Target, a bacterial ester cyclase: MSNAQIVLDSIESIWNKGELDRIPEFYTEEFISYQGDHGLFDWPPGRDGLKQVVTTMRTAFPDYLEEPAIVFSEDDLVIVRQAISGTNTGDASFPATGKQMKVVDMMICRLKDGKLHEQWGLTDNYAMLIQLGMLEPLV

Starting minibinder, 83 residues: MSLEELLKKLSETGVSEASKKIILLIAEFIEEMVEMAREHGVPEEIIEAHAREILKKVREALPDIPEELFEILEEFVEELLRQ

The predicted pose of the binder on its target:
């Protein structure tokens, strides 16, 4: 199985289906995610952080969906450009707004031994918060 | 500046096609984010800070890409922000 397909399968299983018990199948024990310095949604490191973030997002957005559009793969590097969408009908670490969001996202991943080892997330968090009414545009 | 002009500048380098494709993919992503942010009324200083943070992250994630290509990408982004 290609590294690109492993990453795409992880997105479908973990993020789109919430199959959190399968995290060890896709992610190394040493896995670490580098989410941006402007992370309005804190990402604790490692597999436990991933489990917490996925749970939060899928609770807030029961229809949470990641839709890969472009995949680049070479050696241990996989880059996925995708759309992330959902309707905020659930209460999570923040109350439900009832609003929809759809934003662009890029994942830069490095694999080790057929599993995700490092990930850099480049989610358009500001657009997400504005669409949800949680960040007012400044005048 | 357009993505077409970026592509032309990338084609004038002797760097691998894989590296050029990665830079183009990142440039397209940043352009879409800036356009969406402006469409939703995000203040320009926030857009600039976010775009520059993305540039910092991609350099950290992609240490094997030659600096020459990142300089071209930065030029593209700076012109995009000046719009």

The site was a largely hydrophobic face of the target's strands, including Phe72, Leu77, Ile79, Val104, Met106, Ile108, Trp120 and Leu122. Arg81 and Arg110 added charge, and helical Tyr126 and Ile130 extended the surface. The binder lay across it mainly through its second and third helices.

All structures and outcomes here were computed, and none was confirmed by experiment. Each mutant was built on and compared with the reference, the best design up to that point.

## Mutant 1: position 26

Changing the binder's isoleucine 26 to valine left the score about level with the reference. Both side chains only grazed the target's Met106, so the missing carbon apparently mattered little. Ile26 was kept.

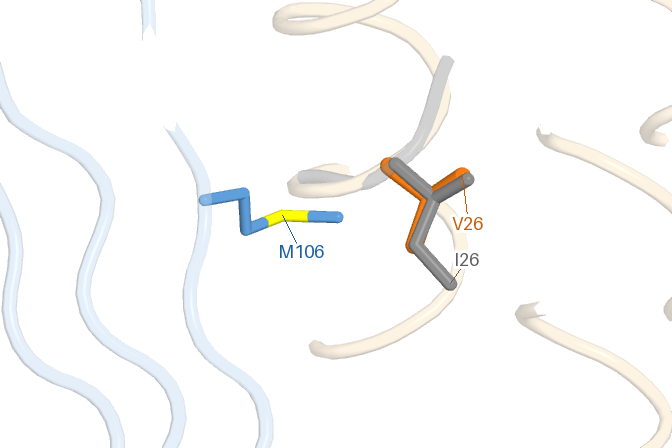
Isoleucine 26 to valine beside Met106, with the old side chain gray, the new one orange and target residues blue. In every panel, a dashed line is a polar contact in that particular model; the discussion ignores those that don't recur across predictions.

## Mutant 2: position 62

Leucine 62 to serine scored far below the reference. From the loop after helix 3, leucine had packed against the target's Leu77 and Ile108. The mutant could not be placed reliably, perhaps because a small polar side chain could not cover that hydrophobic patch.

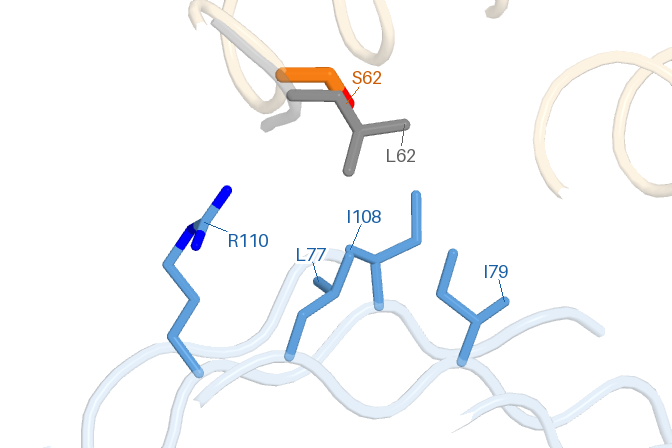
Leucine 62 to serine, overlaid on the earlier pose, with target Leu77, Ile79, Ile108 and Arg110.

## Mutant 3: position 61

Alanine 61 to glycine, in helix 3, fell far below the reference. Alanine had rested on the target's Ile108 and Trp120, its backbone hydrogen-bonded to Arg110. Glycine merely brushed target Tyr34 and Trp120, and the binder shifted, trading several contacts elsewhere. The methyl group probably helped seat the helix.

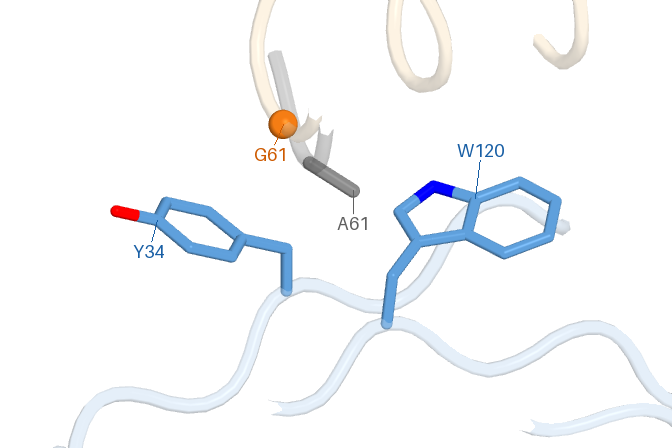
Alanine 61 to glycine near target Tyr34 and Trp120, with the old binder overlaid on the new pose.

## Mutant 4: position 61

With alanine 61 changed to histidine, the score was far below the reference. The ring packed on the target's Tyr34 and Trp120, but the Ile108 contact and Arg110 hydrogen bond disappeared. The binder's Lys57 also lost target Gly121 and Leu122. Added bulk seemed to disturb the seating too.

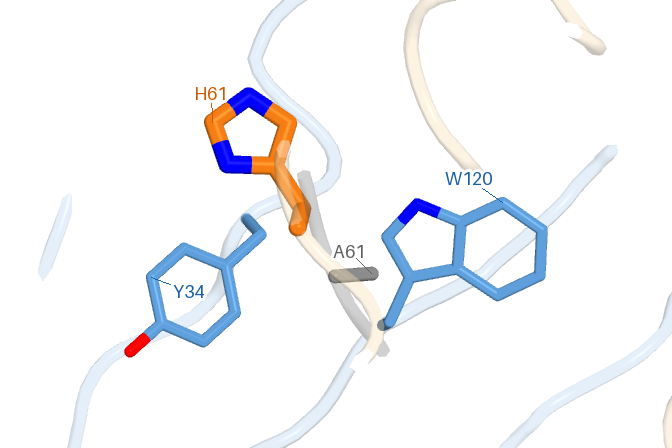
Alanine 61 to histidine against target Tyr34 and Trp120, with the old binder overlaid on the new pose.

## Mutant 5: position 22

Isoleucine 22 to leucine, in helix 2, scored far below the reference. Isoleucine had packed on the target's Phe72 and Ile79, whereas the mutant's docking was uncertain. Since the two residues are isomers, branching may have mattered more than size.

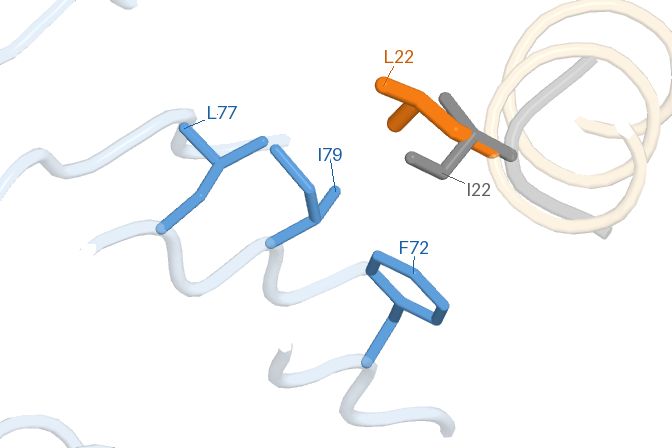
Isoleucine 22 to leucine near target Phe72, Leu77 and Ile79.

## Mutant 6: position 60

Glutamate 60 to aspartate scored roughly even with the reference and was not retained. Both acids sat on helix 3 at the fringe of the target's Trp120, so shortening the side chain likely sacrificed little.

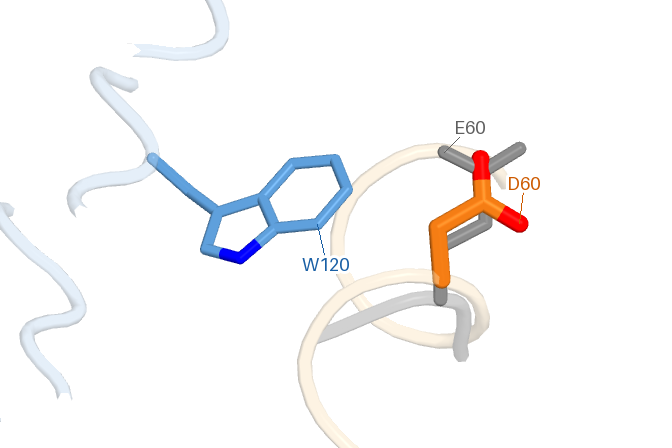
Glutamate 60 to aspartate beside target Trp120.

## Mutant 7: position 29

Substituting phenylalanine 29 to tryptophan, in helix 2, put the score below the reference. Tryptophan kept the packing on the target's Val104, Asp105, Met106 and Leu122, reached Arg81, and hydrogen-bonded to the Asp105 backbone. These gains did not explain the drop, though the larger ring may have been crowded.

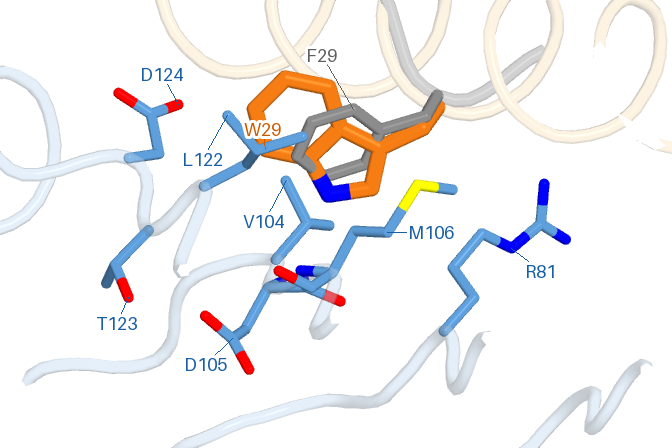
Phenylalanine 29 to tryptophan among target Arg81, Val104, Asp105, Met106 and Leu122.

## Mutant 8: position 33

Methionine 33 to isoleucine scored above the reference and replaced it. Methionine had packed on the target's Asp124, and isoleucine added Val104, plausibly giving helix 2 a firmer hydrophobic footing. Elsewhere, the binder's Lys57 gained a hydrogen bond to the backbone of target Gln35, while its Glu28 lost a salt bridge to target Arg81.

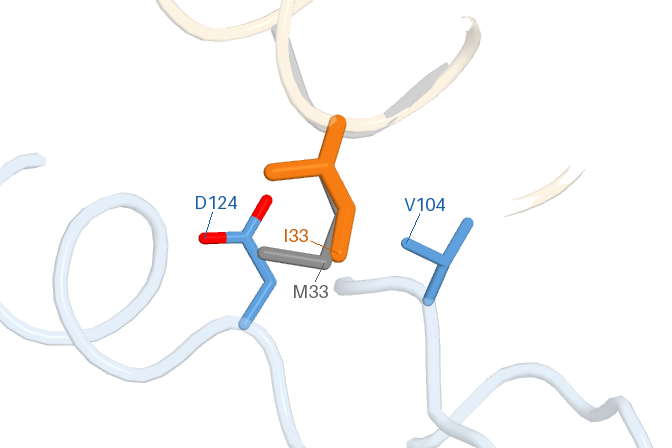
Methionine 33 to isoleucine with target Val104 and Asp124.

## Mutant 9: position 62

Leucine 62 to tyrosine came in far below the reference. Leucine's packing on the target's Leu77 and Ile108 gave way to glancing contact with Leu77 and Arg110, and binder Lys57 lost its bond to Gln35. Together with serine, this suggested a need for leucine's intermediate size and nonpolar shape.

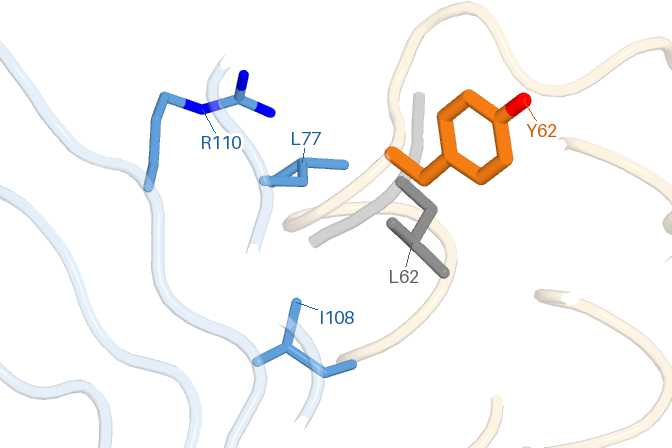
Leucine 62 to tyrosine near target Leu77, Ile108 and Arg110.

## Mutant 10: position 25

The substitution of leucine 25 to phenylalanine, in helix 2, scored far below the reference. Leucine had packed on the target's Ile70 and Phe72. The ring kept Ile70 but exchanged Phe72 for Ile79, Arg81 and Met106. Broader contact did not help, possibly because the rigid ring fitted poorly.

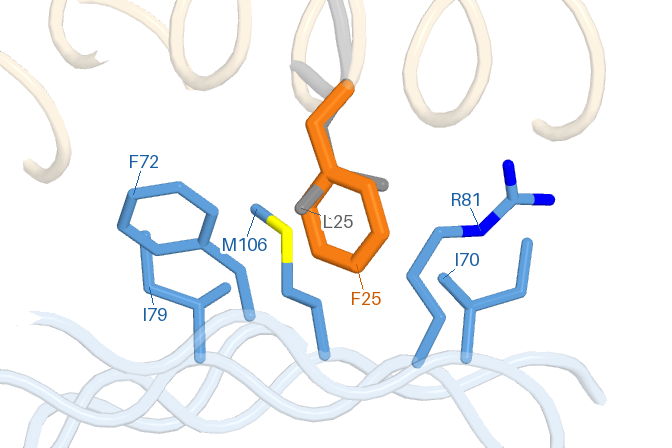
Leucine 25 to phenylalanine among target Ile70, Phe72, Ile79, Arg81 and Met106.

## Mutant 11: position 26

Isoleucine 26 to histidine landed far below the reference. Isoleucine had only skimmed the target's Met106, yet the mutant yielded no dependable arrangement of the complex. So light a contact could hardly explain this. Since valine was tolerated, a compact nonpolar residue may have supported helix 2 within the binder.

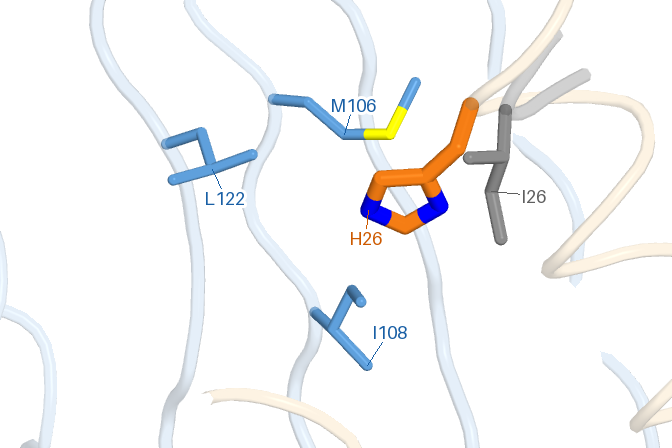
Isoleucine 26 to histidine near target Met106, Ile108 and Leu122.

## Mutant 12: position 61

Alanine 61 to leucine scored far below the reference. Like histidine, leucine packed on the target's Tyr34 and Trp120 while giving up Ile108 and the Arg110 hydrogen bond. All three replacements had lost those two interactions, suggesting a space sized for a methyl group.

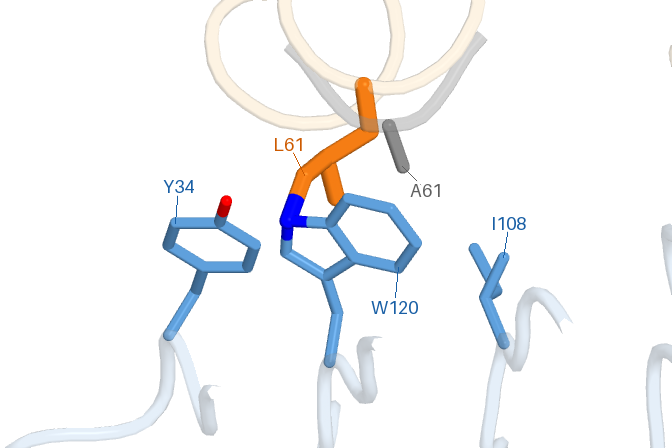
Leucine replacing alanine 61 near target Tyr34, Ile108 and Trp120.

## Mutant 13: position 29

Phenylalanine 29 to histidine scored above the reference and was carried forward. Histidine still packed on the target's Val104, Asp105 and Met106, added Arg81, and swapped packing on Leu122 for a hydrogen bond to its backbone. Binder Glu28 regained its Arg81 salt bridge, while Lys57 released Gln35. Tryptophan had also formed a backbone bond, so the advantage may have come from doing so with a small ring.

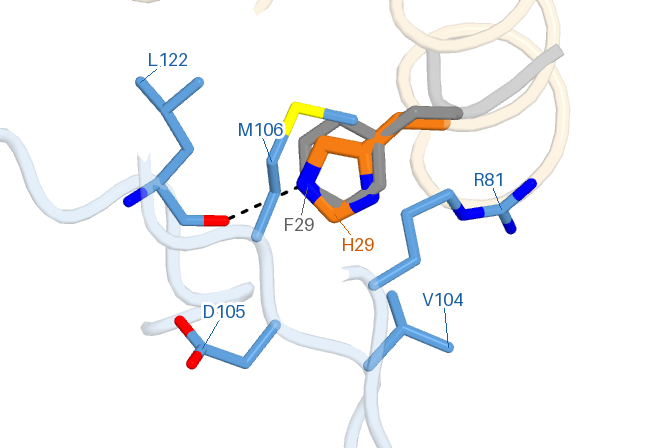
Phenylalanine 29 to histidine among target Arg81, Val104, Asp105, Met106 and Leu122.

## Mutant 14: positions 26, 58 and 62

Isoleucine 26 to glutamine, valine 58 to isoleucine and leucine 62 to alanine together scored far below the reference. Ile26 and Val58 had lightly touched the target's Met106 and Leu122, respectively, and Leu62 had packed on Leu77 and Ile108. The mutant's placement was unreliable. No single substitution could be blamed, although positions 26 and 62 had already proved sensitive.

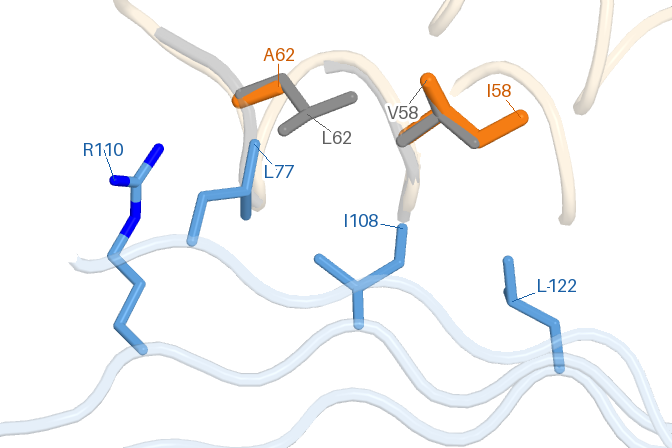
Leucine 62 to alanine and valine 58 to isoleucine, overlaid on the earlier pose, with target Leu77, Ile108, Arg110 and Leu122.

## Mutant 15: position 43

Proline 43 to alanine made no appreciable difference to the score, and proline stayed. From the loop between helices 2 and 3, either residue packed on the target's Leu138, so the ring appeared dispensable.

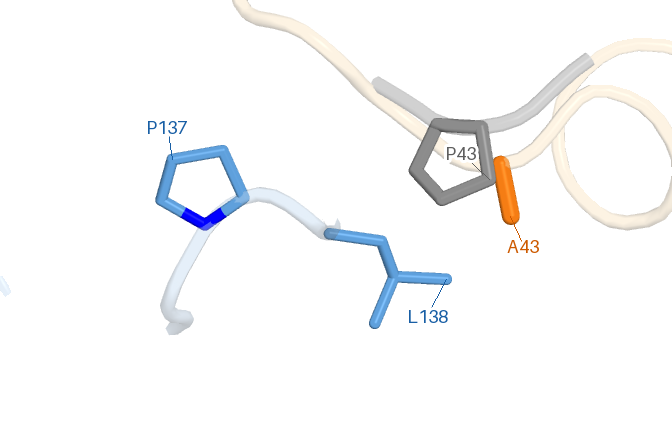
Proline 43 to alanine beside target Pro137 and Leu138.

## Mutant 16: positions 36, 57 and 60

Methionine 36 to asparagine, lysine 57 to leucine and glutamate 60 to histidine jointly scored above the reference, and all were kept. Met36 had grazed the target's Asp124 and Ala127, whereas asparagine hydrogen-bonded to Asp124. Leu57 gave up lysine's bond to the target's Gly121 backbone, kept Leu122, and added packing on Tyr34, Gln35, Gly36 and Trp120. His60 turned a marginal contact with target Trp120 into packing and a hydrogen bond, and also reached Tyr34.

Binder Glu53 gained a hydrogen bond to the target's Asp37 backbone, despite their like charges, while His29 lost Arg81 and Leu62 lost Ile108. Fuller coverage of the aromatic patch and a polar partner for Asp124 could both have helped, but their shares could not be separated.

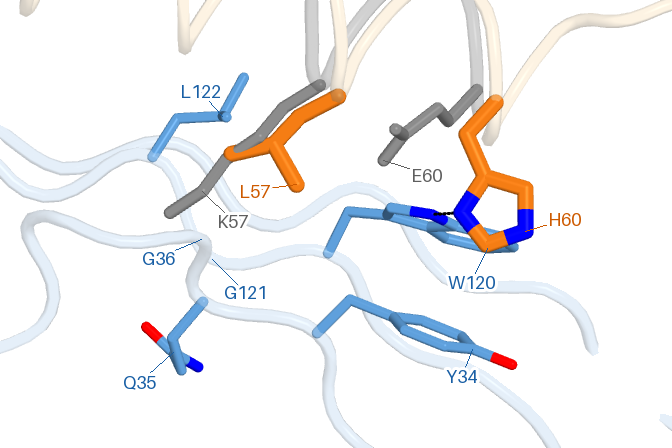
Lysine 57 to leucine and glutamate 60 to histidine with target Tyr34, Gln35, Gly36, Trp120, Gly121 and Leu122.

## The final design

Mutant 16 was the best overall, scoring far above the start with a confidently predicted interface. It carried His29, Ile33, Asn36, Leu57 and His60.

Final sequence: MSLEELLKKLSETGVSEASKKIILLIAEHIEEIVENAREHGVPEEIIEAHAREILKLVRHALPDIPEELFEILEEFVEELLRQ

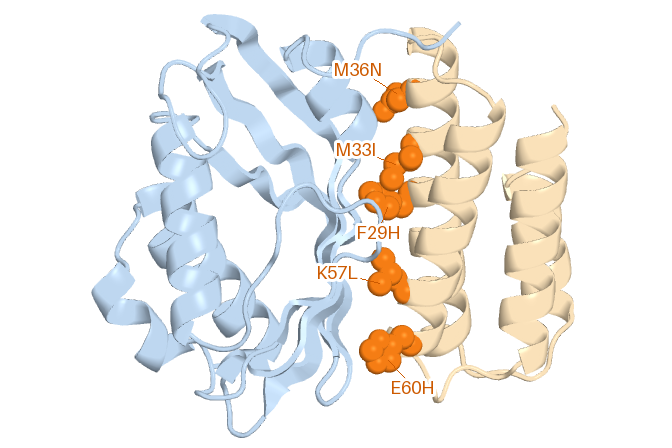
The final complex, with the target pale blue, the binder pale orange and the changed side chains as orange spheres.

## What the target wanted

The predictions favored closely fitted aliphatic side chains on the target's strands: binder Ile22 on Phe72 and Ile79, Leu25 on Ile70 and Phe72, Ile33 near Val104 and Asp124, and Leu62 on Leu77. Position 61 called for alanine against target Ile108 and Trp120, with its backbone bonded to Arg110.

Polar groups were favored where they found partners, notably the small ring of binder His29 at the target's Leu122 backbone. Binder Glu28 and Glu32 paired with target Arg81, though neither was varied. Asn36 at target Asp124, with Leu57 and His60 over target Tyr34 and Trp120, was favored as a set.

Conservative changes were tolerated at binder positions 26, 43 and 60. The predictions argued against larger rings at 25 and 29, altered branching at 22, histidine at 26, and either shrinking or enlarging the side chains at 61 and 62.